Fitting a nanobody to a barley lipid-transfer protein

How do you grip a surface that is greasy in one place and polar right beside it? This site on a probable non-specific lipid-transfer protein from barley (Hordeum vulgare) mixes alanines, a leucine, prolines and tyrosines with an asparagine, serines and a histidine. A binder has to cover the nonpolar parts closely without burying polar groups that have nothing to bond to.

The target sequence is: ACEPAQLAVCASAILGGTKPSGECCGNLRAQQGCLCQYVKDPNYGHYVSSPHARDTLNLCGIPVPHC

The starting nanobody is: QWQLVESGGGLVQAGGSLRLSCTASGRTIRIPDAGWYRQTAGNEREWVAYIFRLGLAVYADSVKGRFTISRDNAKNTVYLQMNSLKPEDTAVYYCAAGLEDPERGIIRYSHESWGQGTPVTVSS

This is the structural model for those sequences.
Amino acid sequence: ACEPAQLAVCASAILGGTKPSGECCGNLRAQQGCLCQYVKDPNYGHYVSSPHARDTLNLCGIPVPHC
Amino acid sequence: QWQLVESGGGLVQAGGSLRLSCTASGRTIRIPDAGWYRQTAGNEREWVAYIFRLGLAVYADSVKGRFTISRDNAKNTVYLQMNSLKPEDTAVYYCAAGLEDPERGIIRYSHESWGQGTPVTVSS
């Protein structure tokens, strides 16, 4: 199941624009199949859509989902 | 129209405390999530704290343990409790939020439109 609380470790990267940690990238990779669900969910959509979110995925080597 | 209004700033001595408030004004708009940012003269805005819709809060390393973000959904208000203030916390503080219009089902992110902010000065 998707665990959006585990994305909180990425807040400094996604919201603050800092380099994502290994823990952040690991959590994003583990939840890679959930990203479109988060984008469509009003509880999390703006978190994934924030200005630094795309850069964070790129720095972790994770393709930005097309939803 | 809607607007986020920051308040609660002021002058405080190092070691002191302030509580900032961020209220959405206007029609029926819910704040599903919110963040606080701050800016000093000549610098880019710096993220400080963020609270998710379900209540999970996250903080920048520079403020962890000293600042607490919280939300009162009944009052449509987000707070930032700032304790153990240091001179480097001096800045104009701004809030940003996702705003949900229940009638239209639209969430808008307010990063594109900043208010006046609430200035905080921490003296040594």

Residues are numbered sequentially along each chain, not by an antibody scheme. All structures and binding changes here come from a computer model judging predicted interfaces, and none is measured.

At the start, the nanobody's framework residue W47 lies across target A11, S12, L15 and G16. In its CDR2 loop, Y50 meets target L15, F52 meets Y47, R53 meets N43, and V58 covers A8 and A11. D33 in CDR1 hydrogen-bonds to target H46, while in CDR3, Y109 leans on that histidine and H111 rests on target P51. Each variant is built on and compared with the best design so far, called the template.

The replacement R53A in CDR2 leaves computed binding about the same. Alanine still reaches target N43, which suggests that this contact does not need arginine's charged tip. The nanobody settles differently, bringing its P32 against target P42 and moving the hydrogen bonding of its D33 to the backbone of target H46 and Y47. The template keeps R53.

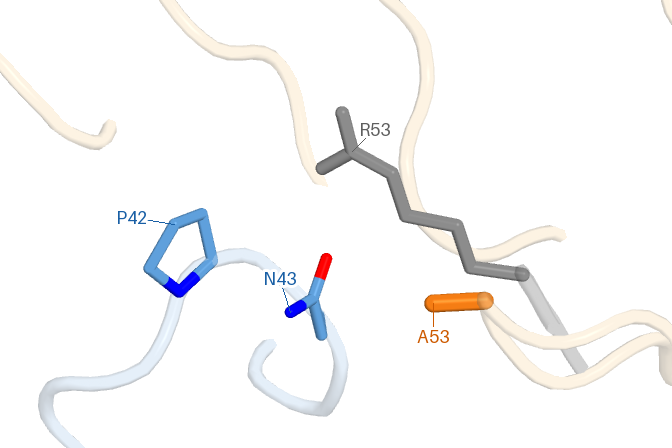
Close-up of R53A, with the old side chain in gray, the new one in orange, and target P42 and N43 in blue. The close-ups each come from a single predicted structure, whose polar contacts are dashed; only those that persist from model to model count as bonds in the text.

With Y109D in CDR3, computed binding goes up. The tyrosine ring lies against target H46, whereas the short, negatively charged aspartate has no lasting partner on the target. The contacts do not explain the gain. This variant becomes the template.

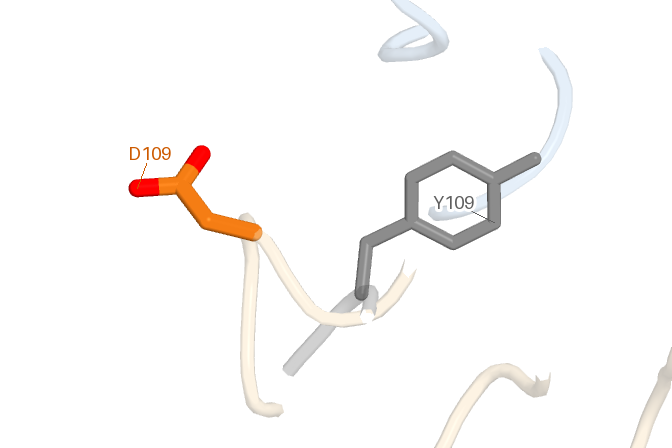
Y109D, with the old binder laid onto the new pose.

F52V in CDR2 is expected to hurt badly. In the template, the phenylalanine sits among target A8, Y44 and Y47, and with valine the model cannot place the nanobody reliably. A short, branched side chain probably cannot fill the space that a flat ring occupies beside the tyrosines. F52 stays.

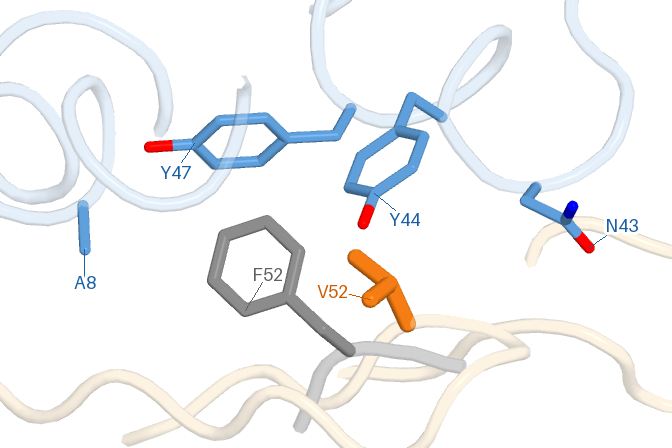
F52V beside target A8, N43, Y44 and Y47.

R108Q in CDR3 is expected to help, and it joins the template. Arginine and glutamine both only graze target H46. Like Y109D, this replacement makes the loop less positive, which may matter, but no change in contact accounts for the result.

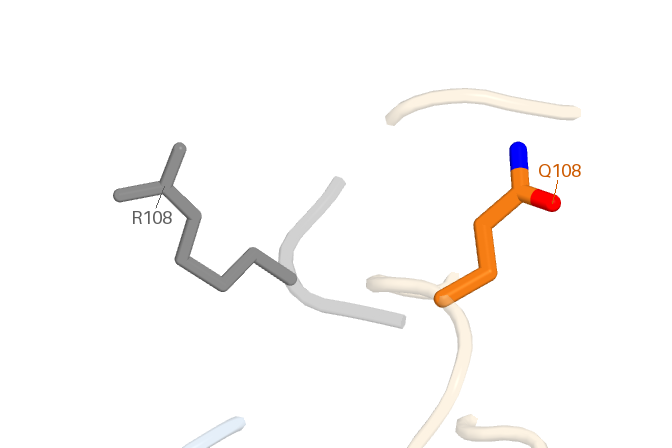
R108Q, with the old binder superimposed on the new pose.

D33H in CDR1 makes little difference to computed binding. Histidine, like aspartate, lies against target H46 and hydrogen-bonds to it, so it may simply fill the same role. The nanobody's Y50 and D109 also gain hydrogen bonds to H46, without a net predicted benefit. The template retains D33.

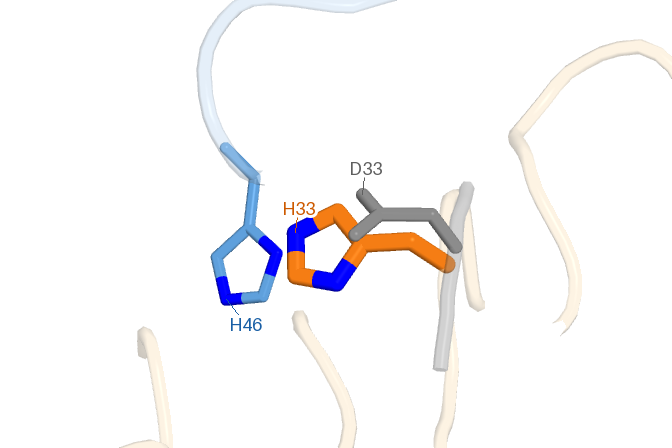
D33H next to target H46.

P32L in CDR1 comes together with Q108Y and S110G in CDR3, and computed binding rises. The leucine brushes target P42, where proline had no regular contact. Y108 gives up glutamine's faint touch on target H46, and position 110 has no lasting contact before or after. Elsewhere, the backbone of binder G98 gains a hydrogen bond to H46, while binder R53 loses one to the backbone of P42. A more flexible CDR3 might bring its backbone closer to the histidine, but no single replacement can be credited. All three enter the template.

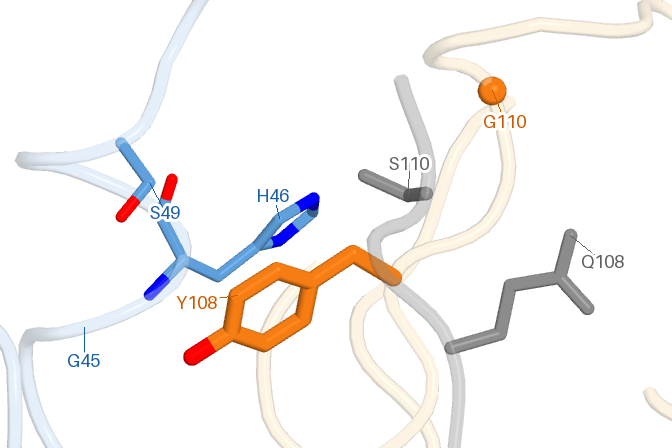
Q108Y and S110G with target G45, H46 and S49.

Computed binding goes down with E112Q in CDR3. Neither the glutamate nor its neutral counterpart holds on to the target, yet the bond from binder G98 to target H46 disappears. The charge may help set the loop's shape, and E112 is kept.

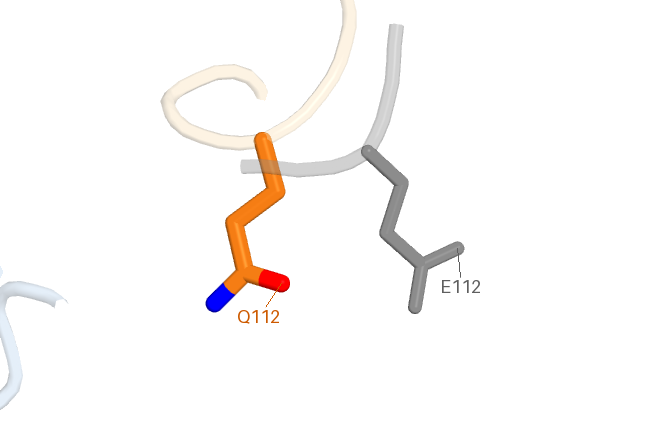
Close-up of E112Q on the nanobody.

R53G in CDR2 sends computed binding sharply down. Arginine lies along target P42 and N43, while glycine only skims N43. New contacts from binder L32 to target P42 and binder D109 to target H46 do not compensate. Since alanine is tolerated on the starting template, the likely trouble is having no side chain at all, or a looser backbone. R53 remains.

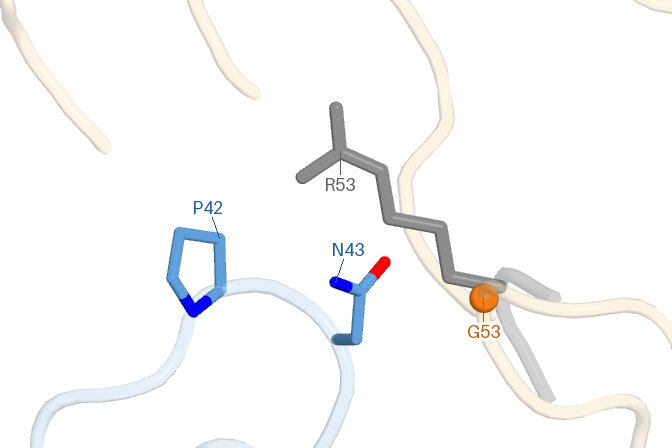
R53G facing target P42 and N43.

I106F in CDR3 is expected to hurt a great deal and is not kept. Isoleucine makes no consistent contact with the target, and phenylalanine just reaches target H46. The larger ring may disturb the loop, although so light a touch does not explain so large a loss.

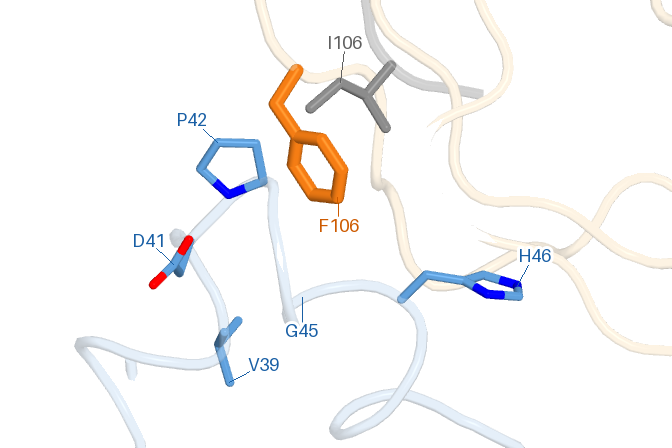
I106F with target V39, D41, P42, G45 and H46.

L54N in CDR2 lowers computed binding. Leucine rests against target N43, and asparagine loses that contact. Two amides could in principle hydrogen-bond, but nonpolar cover seems to suit this spot better. The template is unchanged.

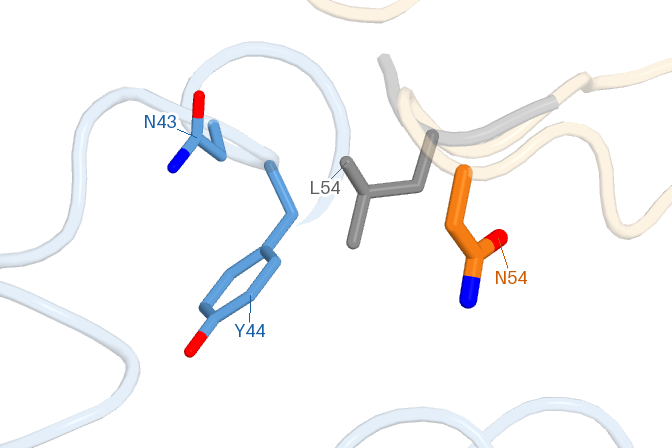
L54N near target N43 and Y44.

When D33S in CDR1 is combined with G98Y and Y108F in CDR3, computed binding falls steeply. Serine keeps a hydrogen bond to target H46 but no longer nestles against it. Y98 spreads over target L15, H46, Y47 and S50 and hydrogen-bonds to S50, in place of glycine's backbone bond to H46. Position 108 still has no regular target partner. The nanobody moves, its L32 meeting H46 and its R53 leaving target P42. The tyrosine's new contacts may come at the cost of the overall fit, though the three effects cannot be separated here. None is carried forward.

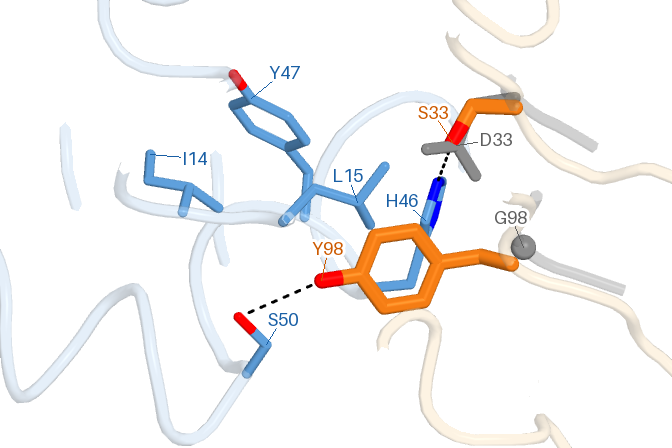
G98Y and D33S with target I14, L15, H46, Y47 and S50, the old binder laid onto the new pose.

L56I in CDR2 is expected to hurt severely. Leucine lightly touches target A5 and A8, and isoleucine just as lightly touches A5 and Y44. Meanwhile binder R53 loses target P42, and binder G98 loses its bond to target H46. Moving the side chain's branch next to the backbone may alter how the whole nanobody sits. L56 stays.

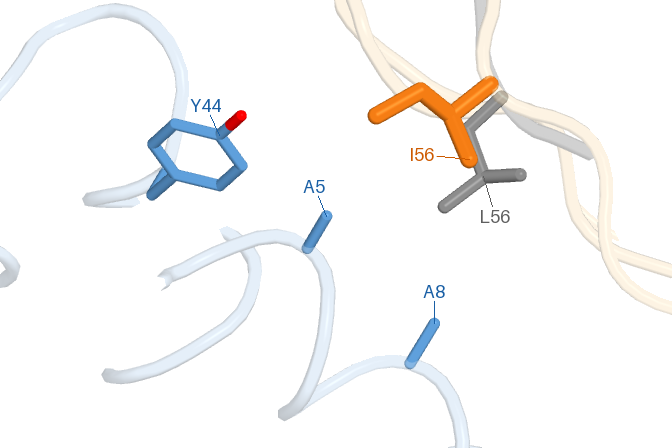
L56I alongside target A5, A8 and Y44.

G98L in CDR3 brings a large drop in computed binding. Leucine presses its side chain against target H46, where glycine offered a backbone hydrogen bond. The nanobody is displaced, so that its D33 loses both bonding and packing with H46 and its R53 leaves target P42. The tyrosine-containing variant also moves, which suggests there is little room for bulk here. The template keeps glycine.

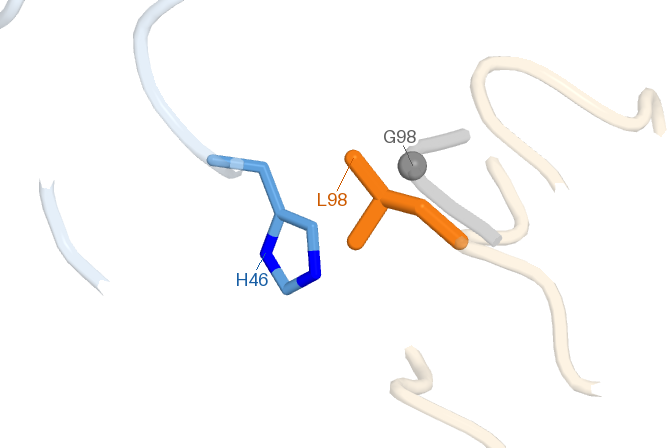
G98L beside target H46.

With Y50D in CDR2, computed binding goes far down. The tyrosine covers target L15 and Y47, and with aspartate no trustworthy arrangement of the complex emerges. Removing a broad ring and putting a charge against nonpolar surface are probably both costly. Y50 is retained.

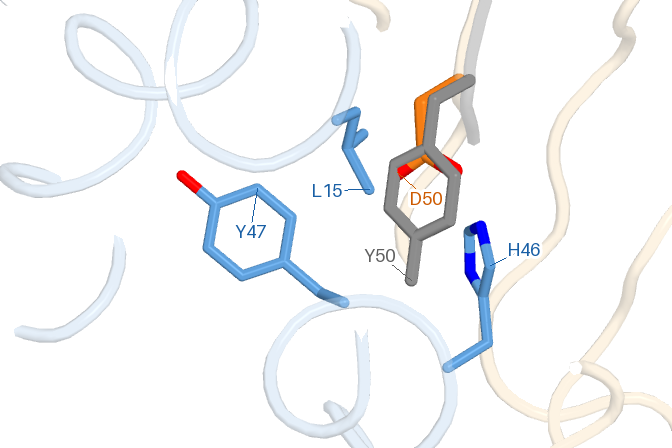
Y50D with target L15, H46 and Y47.

H111F in CDR3 is expected to hurt. Histidine touches both target H46 and P51, while phenylalanine keeps only H46. Binder W47 gains contact with target G16, but binder G98 loses its bond to H46. The smaller, polar ring appears to fit better, and it stays.

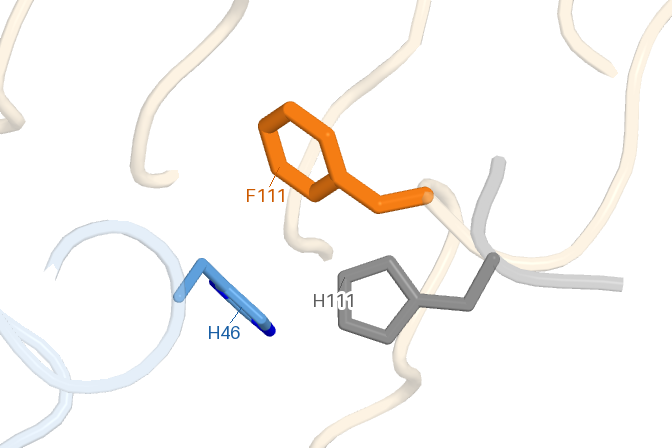
H111F and target H46, with the old binder overlaid on the new pose.

F52I in CDR2 cuts computed binding heavily and is set aside. As with valine, replacing the ring that meets target A8, Y44 and Y47 leaves no dependable model of the complex. Being hydrophobic is apparently not enough without the ring's reach and shape.

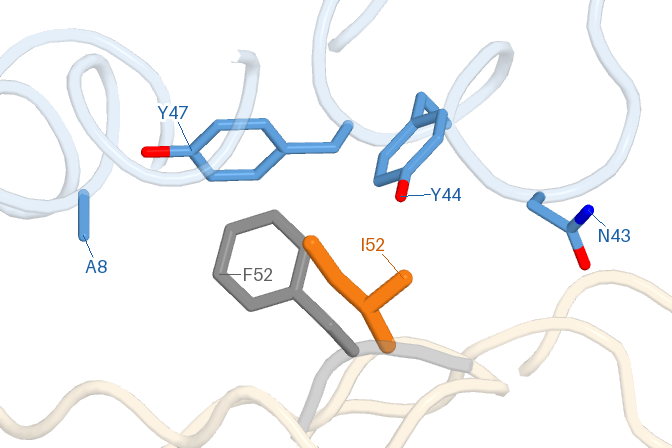
F52I among target A8, N43, Y44 and Y47.

Y108S in CDR3 takes computed binding down, so the tyrosine remains. Neither residue has a lasting target contact, but the bond from binder G98 to target H46 is lost again. The tyrosine may support the loop shape that presents this backbone.

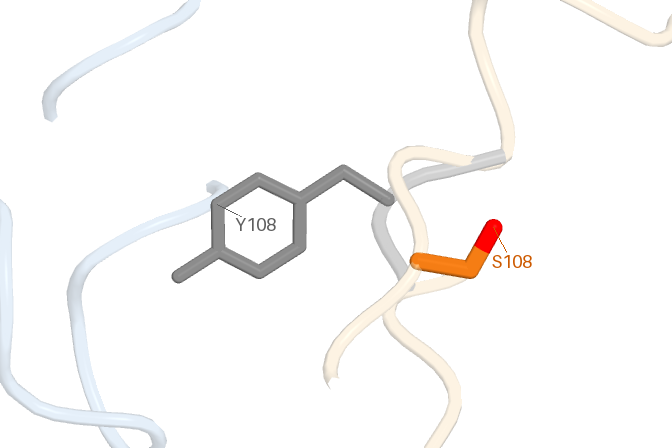
Y108S, with the old binder laid onto the new pose.

The best design overall carries P32L, R108Y (by way of glutamine), Y109D and S110G. Its computed binding is far above that of the start, and its interface is predicted with moderate confidence.

Its sequence is: QWQLVESGGGLVQAGGSLRLSCTASGRTIRILDAGWYRQTAGNEREWVAYIFRLGLAVYADSVKGRFTISRDNAKNTVYLQMNSLKPEDTAVYYCAAGLEDPERGIIYDGHESWGQGTPVTVSS

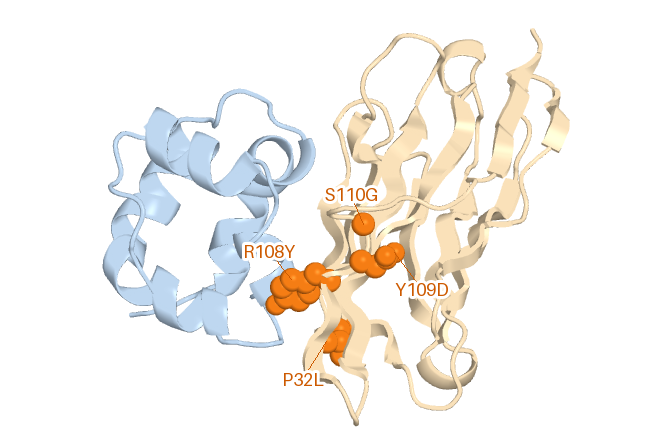
The whole final complex, with the target in pale blue, the binder in pale orange, and side chains that differ from the start as orange spheres.

Against this target, the predictions favor a binder with an aromatic core: F52 against target A8, Y44 and Y47, and Y50 over target L15 and Y47. Binder W47 and V58 extend that cover along the target helix, though neither is varied here. Around the core, they favor leucines at binder positions 54 and 56, and at least a small side chain at 53 to meet target N43. Target H46 is best served by a hydrogen-bonding aspartate or histidine at binder position 33, a glycine at 98 that offers its backbone, and a histidine at 111 that also reaches target P51.

In the rest of CDR3, the predictions prefer I106, Y108, D109 and E112 to the alternatives tried singly, although none grips the target. They argue against shrinking the core rings, placing charge on the nonpolar patch, putting glycine at 53 or adding bulk at 98.